Substitutions in a minibinder designed against ribosome-binding factor A

The target is ribosome-binding factor A.

Target sequence: MGRNYRQGRLGEEIKKCISGYLLNGIKDPRLSARIITISAVEVSSDGSYATVYFTPLTLSDEDSREVAKEVLTAFNSAKGLFRTKISHDIKLRHAPELNFKLDSSMEYGRHIDEIIDGFNKPEGNKND

Starting binder sequence: MDINEVLDLFVPLIEAIERGMSEGEARERFREFLDVLEENELLEFAPKYRRIFERVLERKRRQ

Predicted starting complex, target first:
């Protein structure tokens, strides 16, 4: 068990908080009118930063790249609201700074997995 | 079951509607989804799920 389990628990709490707020509470229609999955929250070792991975549900007649841009813009404009919600719900003195990123691991894993596996051949090094 | 696990049930329903699931079957599956929300004390989120579900059905109807 790694020494980062405390930050992993904070990441899970932040994930739950953001997910709930997206479902009920957030007013920005770019966020409130769409289902957005939070797949992971990774908190830095000192707790000062958190990377929030998200995946918007896109419909077949939508451009997924444009949807992701719109959602990311909305997340970035609402960072203060999310930090306030996190600080309040989790009782943190200082909520971490938030970096919102599109989660490419689930959607891109099927399209580029063979290429990545070929580049990550271990020749005495670890995966990076 | 938490909120993120519940979303993992909703997304496949939306994808099935996109692939051509009939409206009747979609409404039956959505009712089952609402039962899952209720069993997990998450029914307060049902209005958002319903709005998106109805919007997806409406978009399919117009295509």
């Amino acid at each position: 068990m790694g020494r980062n389990y405390r930050q992993g628990r904070l990441g899970e709490e932040i994930k739950k908080c953001i997910s709930g707020y997206l479902l009920n509470g957030i007013k920005d229609p770019r966020l409130s009118a769409r289902i957005i999955t939070i797949s992971a929250v990774e908190v830095s070792s000192d707790g000062s930063y958190a990377t929030v991975y998200f995946t918007p549900l896109t419909l077949s007649d939508e451009d997924s790249r444009e949807v992701a841009k719109e959602v990311l813009t909305a997340f970035n404009s609402a960072k203060g609201l999310f930090r306030t919600k996190i600080s309040h719900d989790i009782k943190l003195r200082h909520a971490p700074e938030l970096n919102f990123k599109l989660d490419s691991s689930m959607e891109y894993g099927r399209h580029i997995d063979e290429i990545i596996d070929g580049f990550n051949k271990p020749e005495g090094n670890k995966n990076d | 079951m938490d909120i993120n696990e519940v979303l993992d049930l909703f997304v496949p329903l939306i994808e099935a509607i996109e692939r051509g699931m009939s409206e009747g079957e979609a409404r039956e599956r959505f009712r089952e989804f609402l039962d899952v929300l209720e069993e997990n004390e998450l029914l307060e989120f049902a209005p958002k799920y319903r709005r998106i579900f109805e919007r997806v059905l409406e978009r399919k109807r117009r295509q």

All structures and binding effects described here are computed with a model, not measured.

Design 1 makes the substitution K48I in the starting binder, which is the reference until a design improves on it. Under K48I, the interface with the target is predicted to become weaker. K48, in binder helix 3, hydrogen bonds to the backbone of target L22, L31, S32 and R34 and rests against target L23 and S32. The variant cannot be placed reliably, but isoleucine has no amino group to offer backbone carbonyls, so losing these bonds is the likely cost.

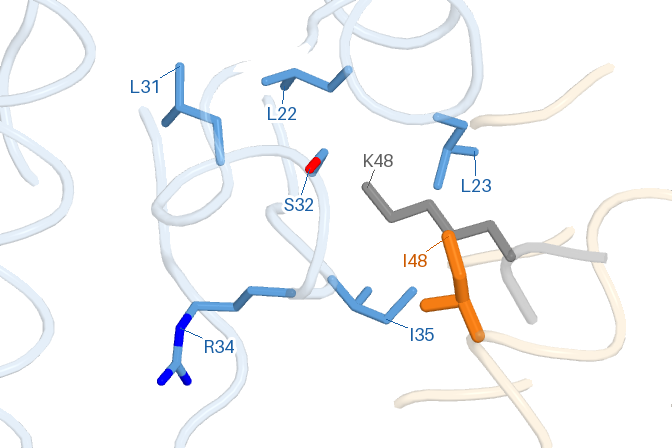
K48I is shown with target L22, L23, L31, S32, R34 and I35, with the old side chain in gray, the new one in orange and target residues in blue. Throughout, dashed lines are the polar contacts of just the one model drawn; the description keeps to bonds found in a majority of the models.

In design 2, where E18Y is made, the binder's predicted affinity slips. E18, in binder helix 1, lies against target L59 and hydrogen bonds to both the backbone and the side chain of target S60. The position of the tyrosine is uncertain, but a bulky phenol probably cannot reproduce the grip of a carboxylate on this loop.

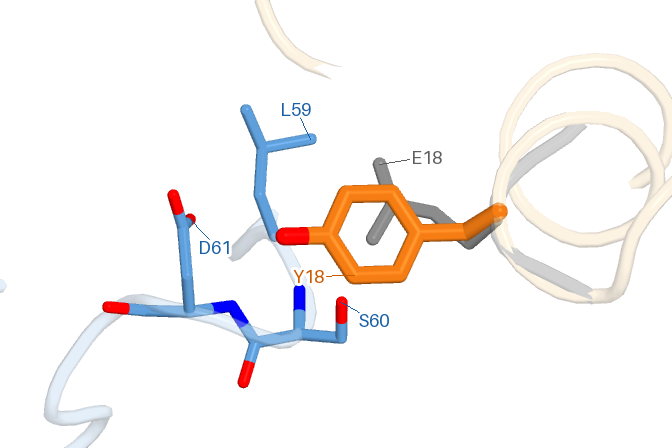
E18Y is overlaid on the reference pose beside target L59, S60 and D61.

Incorporating I3V, E18P and Q63G in design 3 is expected to reduce affinity. In the reference, I3 touches target S19 and L23, E18 holds target S60, and the terminal Q63 hydrogen bonds to target D61. No dependable pose emerges for the variant. Proline removes the carboxylate and may distort helix 1, although its effect cannot be separated from those of the other substitutions.

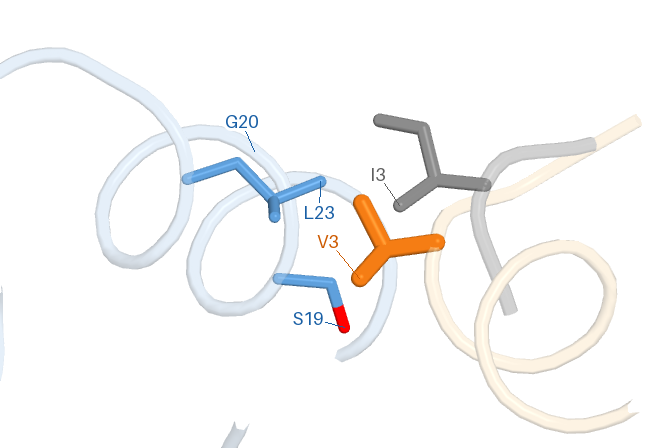
I3V is overlaid on the reference pose beside target S19, G20 and L23.

Design 4, the E44Q variant, parallels the reference in predicted binding. E44, in binder helix 3, only grazes target N24, and the placement of the glutamine is unresolved. The charge at this peripheral position appears to matter little, and the substitution is not kept.

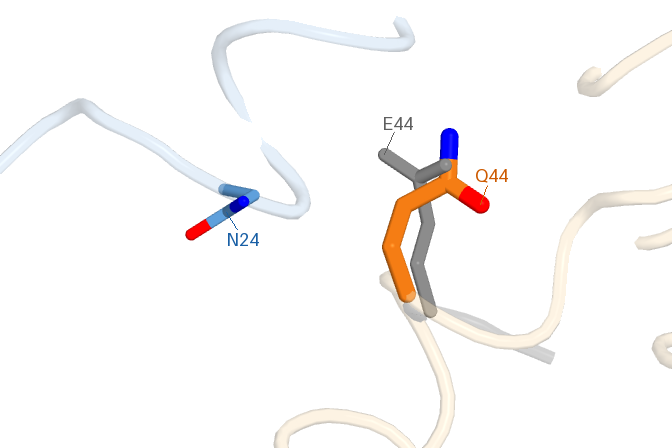
E44Q is shown with target N24.

In the modelled complex, design 5, carrying I52E, binds about as favorably as the reference. I52, in binder helix 3, contacts target A33, R34 and I35, whereas the glutamate retains only I35. Elsewhere, binder L7 reaches target T37 and binder K48 reaches target I35, while binder R59 loses its salt bridge to target E62. These gains and losses may offset one another, and the reference is unchanged.

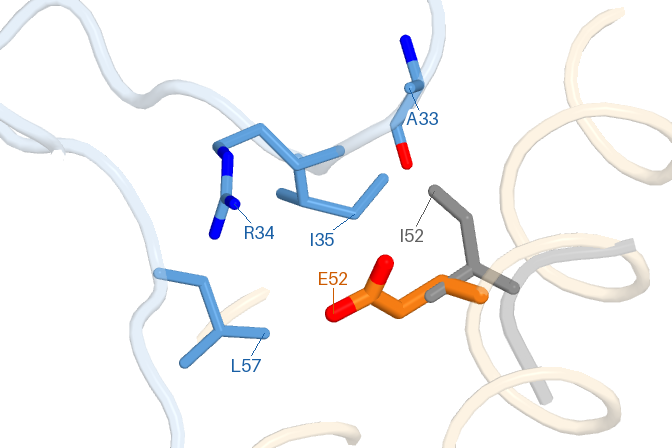
I52E is shown with target A33, R34, I35 and L57.

For design 6, E28R, the computed interface is likely on a par with that of the reference. E28 lies in binder helix 2 and makes no lasting contact with the target. The variant's pose is uncertain, but a neutral result is consistent with a charge reversal away from the binding face. It is not carried forward.

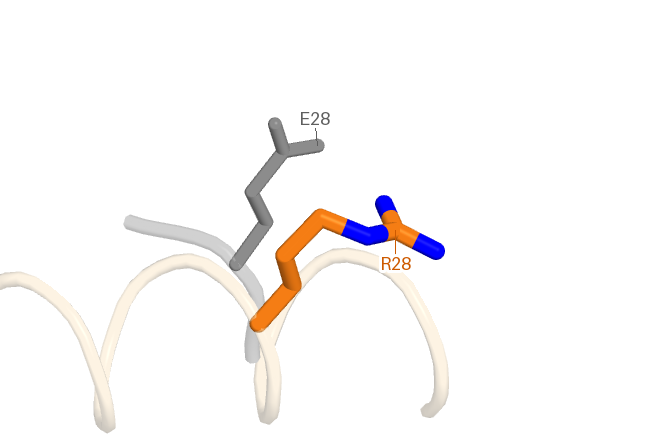
E28R is shown with no target residue near enough to be drawn.

Under E18F, in design 7, the interface is predicted to weaken. The model does not settle on a placement for the variant. Phenylalanine could in principle cover target L59, but its side chain cannot form the hydrogen bonds that E18 makes to target S60, which suggests the same deficit as with tyrosine.

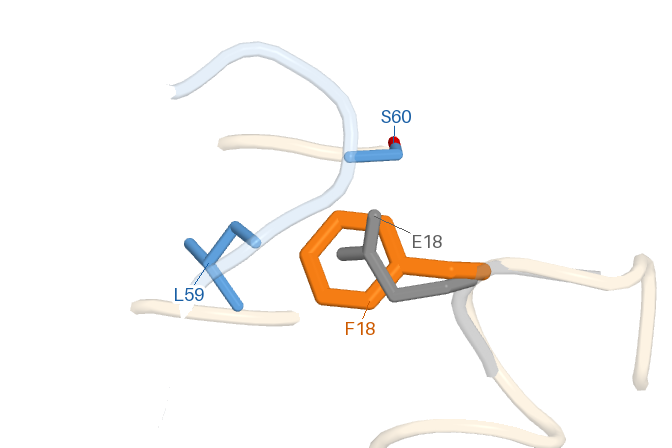
E18F is overlaid on the reference pose beside target L59 and S60.

Where E18I is made, in design 8, modelled affinity falls, again without a trustworthy pose. Isoleucine is smaller than the aromatic replacements, so ring bulk alone is unlikely to explain the pattern. The shared feature is loss of the carboxylate that engages target S60.

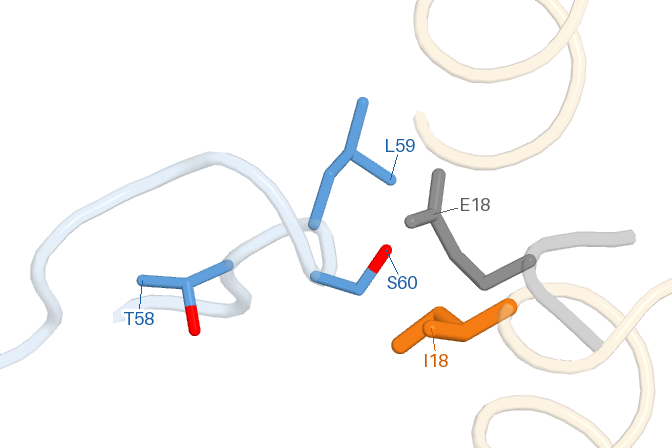
E18I is shown with target T58, L59 and S60.

Incorporating I14L, E18F and V56I in design 9 is predicted to lower affinity. In the reference, I14 of helix 1 sits against target L57 and V56 of helix 3 against target L59. The new contacts cannot be assigned with confidence. E18F is unfavorable alone and may account for the result, and the two conservative substitutions do not rescue it. The starting binder remains the reference.

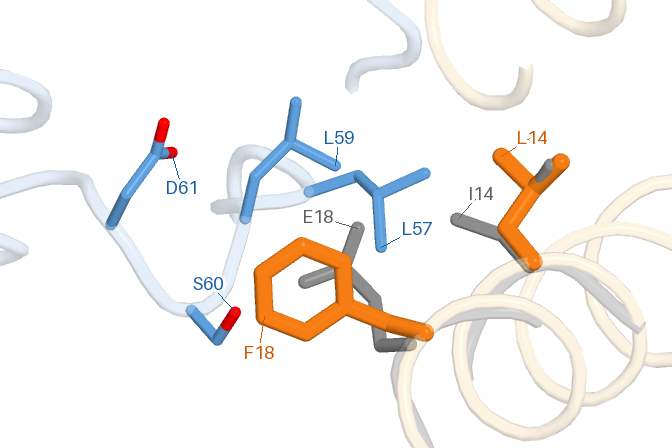
E18F and I14L are overlaid on the reference pose beside target L57, L59, S60 and D61.

Design 10, the Y49M variant, far outperforms the reference in predicted binding. Y49, in binder helix 3, lies against target L23 and I35. Methionine keeps the contact with L23 but not I35, and binder L7 now also reaches target L23. A flexible, nonpolar side chain may fit this hydrophobic patch better than a rigid phenol, although the contacts alone do not explain the size of the gain. Design 10 becomes the reference.

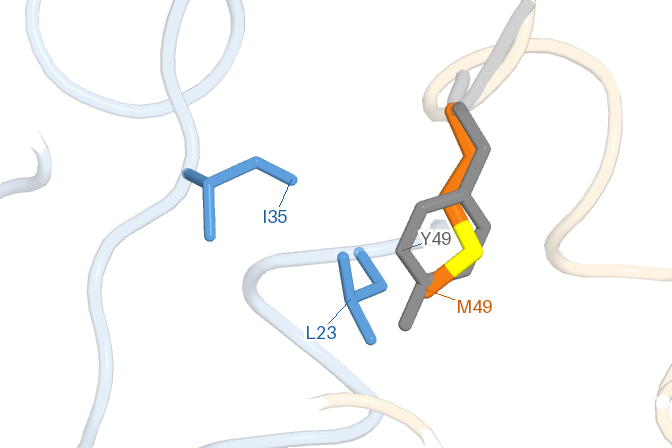
Y49M is shown with target L23 and I35.

In the modelled complex, design 11, which adds F10W, binds far less favorably than the reference. Both side chains, in binder helix 1, touch target I35, but with tryptophan the nearby binder L7 loses its own contact with that residue. The larger indole may disturb the close fit of the helix, and F10 is retained.

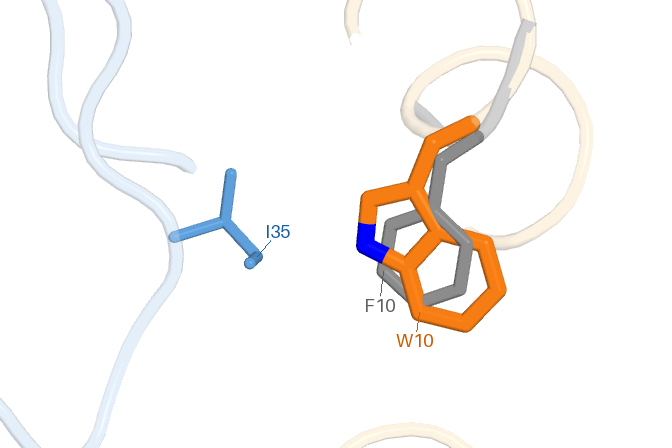
F10W is shown with target I35, with the reference binder overlaid on the new pose.

For design 12, I52F, the computed interface is likely far better than that of the reference. Binder I52 contacts target R34 and I35, whereas phenylalanine spans target I35 and L57. The ring plausibly joins these hydrophobic side chains into a continuous patch. Binder L7 loses its contact with target I35 here too, so that loss alone is unlikely to explain the F10W result. Design 12, carrying Y49M and I52F, becomes the reference.

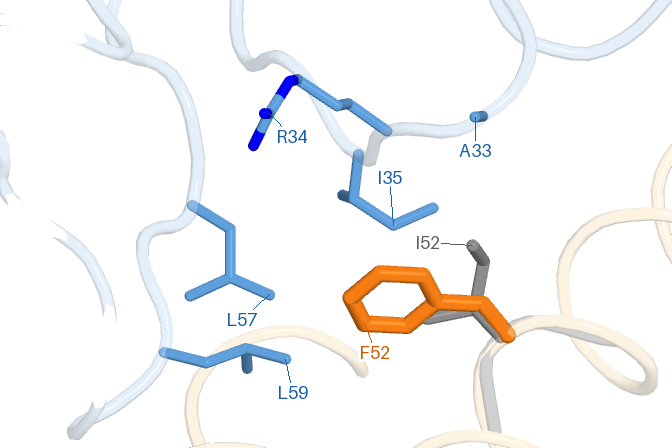
I52F is shown with target A33, R34, I35, L57 and L59, with the earlier binder overlaid on the new pose.

Under I3V, N4V and L7N, in design 13, the interface is predicted to become stronger. All three lie early in binder helix 1, and the pose shifts. Position 3 moves from target L23 to K16, and position 4 gives up a hydrogen bond to target S19 to lie against both K15 and K16. Where L7 touched target L23, N7 contacts target I35 and hydrogen bonds to target T37 and the backbone of I36.

In the shifted pose, binder V6 meets target L23 and binder M49 meets target I35, while K48 no longer leans on target S32. Pairing an amide with the polar groups of the target strand is a plausible source of the gain, but no substitution is tested alone. All three are carried forward in the new reference.

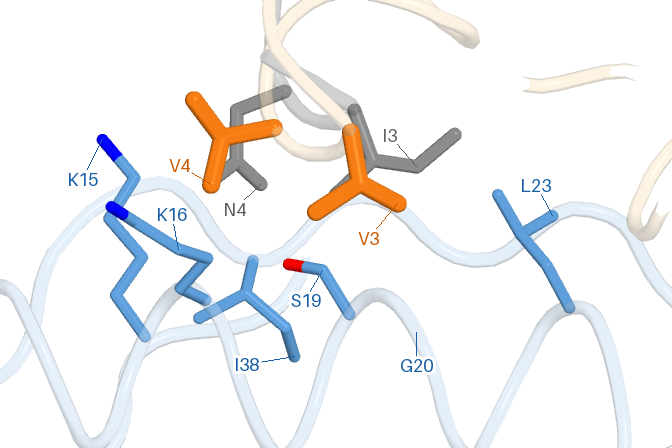
N4V and I3V are shown with target K15, K16, S19, G20, L23 and I38.

Where V4N, V6A and R55E are made, in design 14, predicted affinity is preserved. Binder N4 recovers the hydrogen bond to target S19 but leaves K16, and K48 again rests on target S32. A6 no longer reaches target L23, and E55 lacks the bond from R55 to the backbone of target A33. Binder D2 also loses a salt bridge to target K16, and N7 its contacts with target I35 and I36. The changes may partly compensate, and design 13 remains the reference.

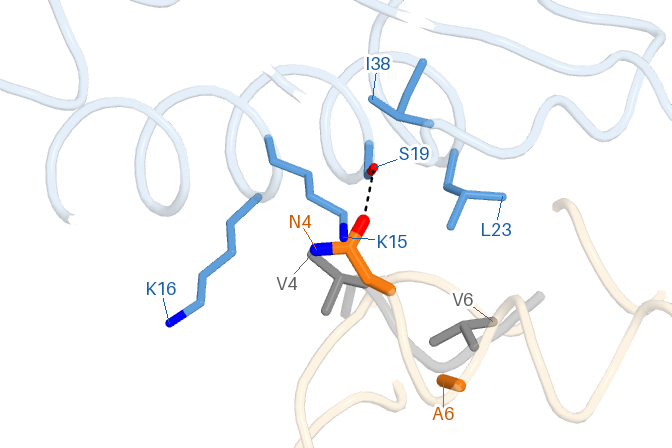
V4N and V6A are shown with target K15, K16, S19, L23 and I38.

Incorporating F45Y in design 15 is not expected to alter affinity appreciably. Either ring, in binder helix 3, lies across target G20, L23 and N24. The added hydroxyl finds no new partner and seems simply to be tolerated, so F45 stays.

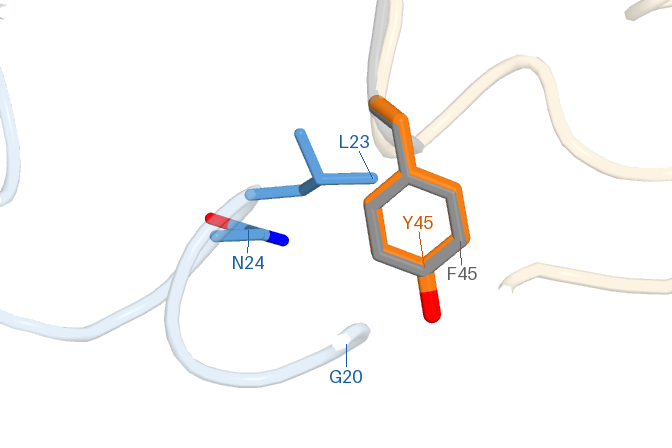
F45Y is shown with target G20, L23 and N24.

Design 16, with V4Y, N7F and E18F, falls far short of the reference in predicted binding. It has no well-defined pose. Aromatic rings replace a small side chain beside target K15 and K16, the amide bonded to target I36 and T37, and the carboxylate bonded to target S60. Removing polar anchors at both ends of helix 1 probably contributes, although only E18F has been examined separately.

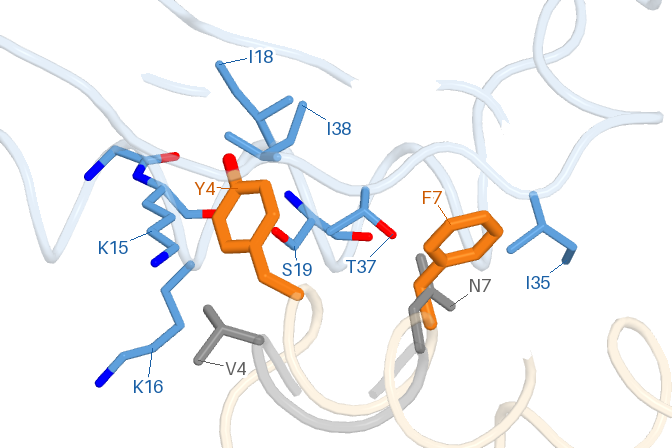
V4Y and N7F are overlaid on the reference pose beside target residues including K15, K16, S19, I35 and T37.

In the modelled complex, design 17, carrying V3A, F10Y and F45K, binds much less favorably than the reference. Position 3 exchanges target K16 for S19, Y10 still touches target I35, and K45 keeps target L23 but loses G20 and N24. Binder N7 and M49 both lose contact with target I35. Packing appears to loosen on both the target helix and the strand, but the cost cannot be assigned to one substitution.

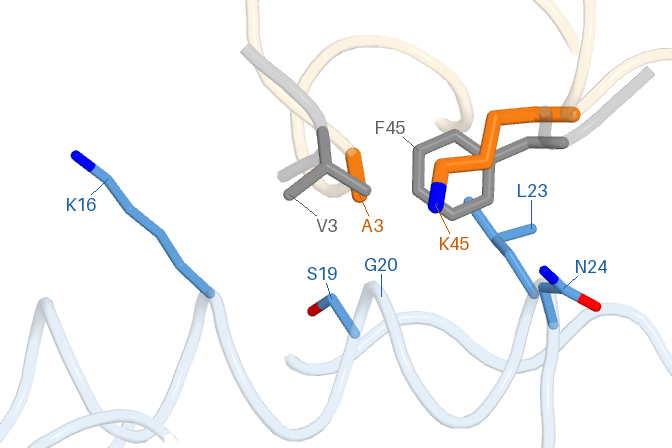
V3A and F45K are shown with target K16, S19, G20, L23 and N24.

For design 18, R55L, the computed interface is likely equal to that of the reference. R55, in binder helix 3, hydrogen bonds to the backbone of target A33, whereas leucine makes no persistent contact. Together with design 14, this suggests that the bond is dispensable. The reference is unchanged.

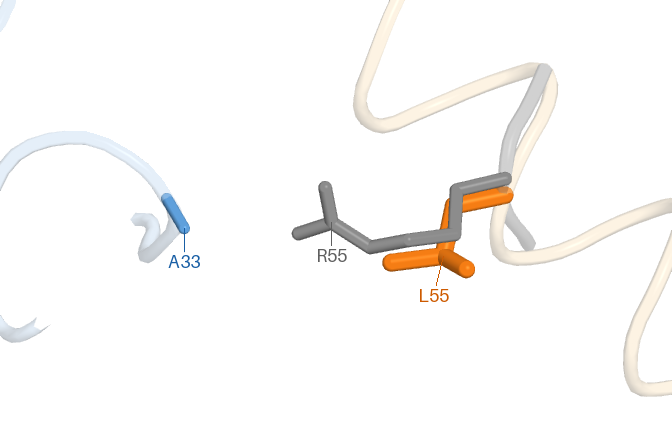
R55L is shown with target A33.

Under V3Y, in design 19, the interface is predicted to become far weaker. Binder V3 touches only target K16, whereas tyrosine extends over target K16, S19 and G20. Despite this wider contact, binder K48 loses its hydrogen bond to the backbone of target L31. The ring may act as a wedge against the target helix, disturbing the fit farther along the interface.

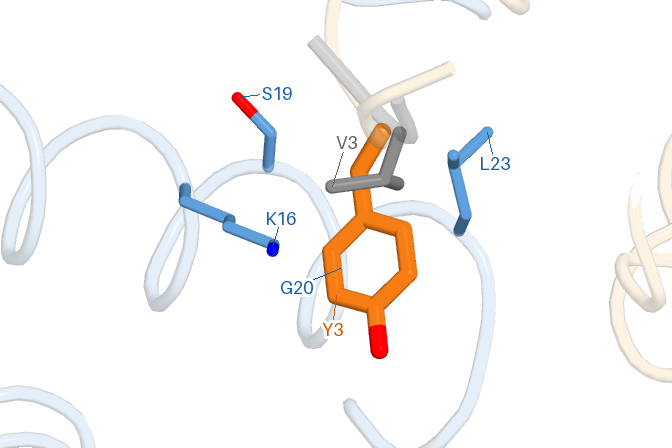
V3Y is shown with target K16, S19, G20 and L23.

The best design overall is design 13, which carries I3V, N4V, L7N, Y49M and I52F. Its interface is modelled with confidence, and its predicted binding is far better than that of the starting binder.

Final binder sequence: MDVVEVNDLFVPLIEAIERGMSEGEARERFREFLDVLEENELLEFAPKMRRFFERVLERKRRQ

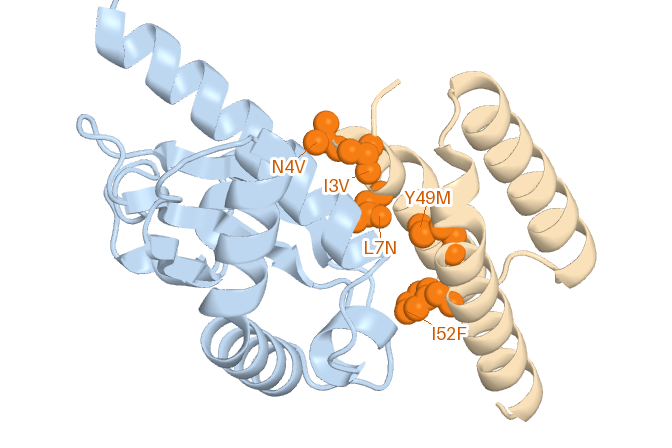
The whole final complex is shown with the target in pale blue, the binder in pale orange and the side chains that differ from the start as orange spheres.

The predictions favor a binder whose helices 1 and 3 cover the hydrophobic surface formed by target L23, I35, L57 and L59. The clearest gains come from a flexible methionine at binder position 49 and a phenylalanine at position 52 that bridges target I35 and L57. Around them sit F10, an aromatic ring at position 45 (phenylalanine or tyrosine), and the aliphatic V6, V11, I14 and V56, whose separate contributions are untested.

The predictions also favor polar side chains that engage the target backbone: lysine at binder position 48, glutamate at position 18 for target S60, and, on the evidence of a combined substitution with valines at positions 3 and 4, asparagine at position 7 for target I36 and T37. Binder positions 28, 44 and 55 tolerate the changes tried. The changes to avoid are hydrophobic or aromatic replacements of E18, isoleucine in place of K48, and bulkier side chains such as tyrosine at position 3 or tryptophan at position 10, even where they keep or widen their own contacts.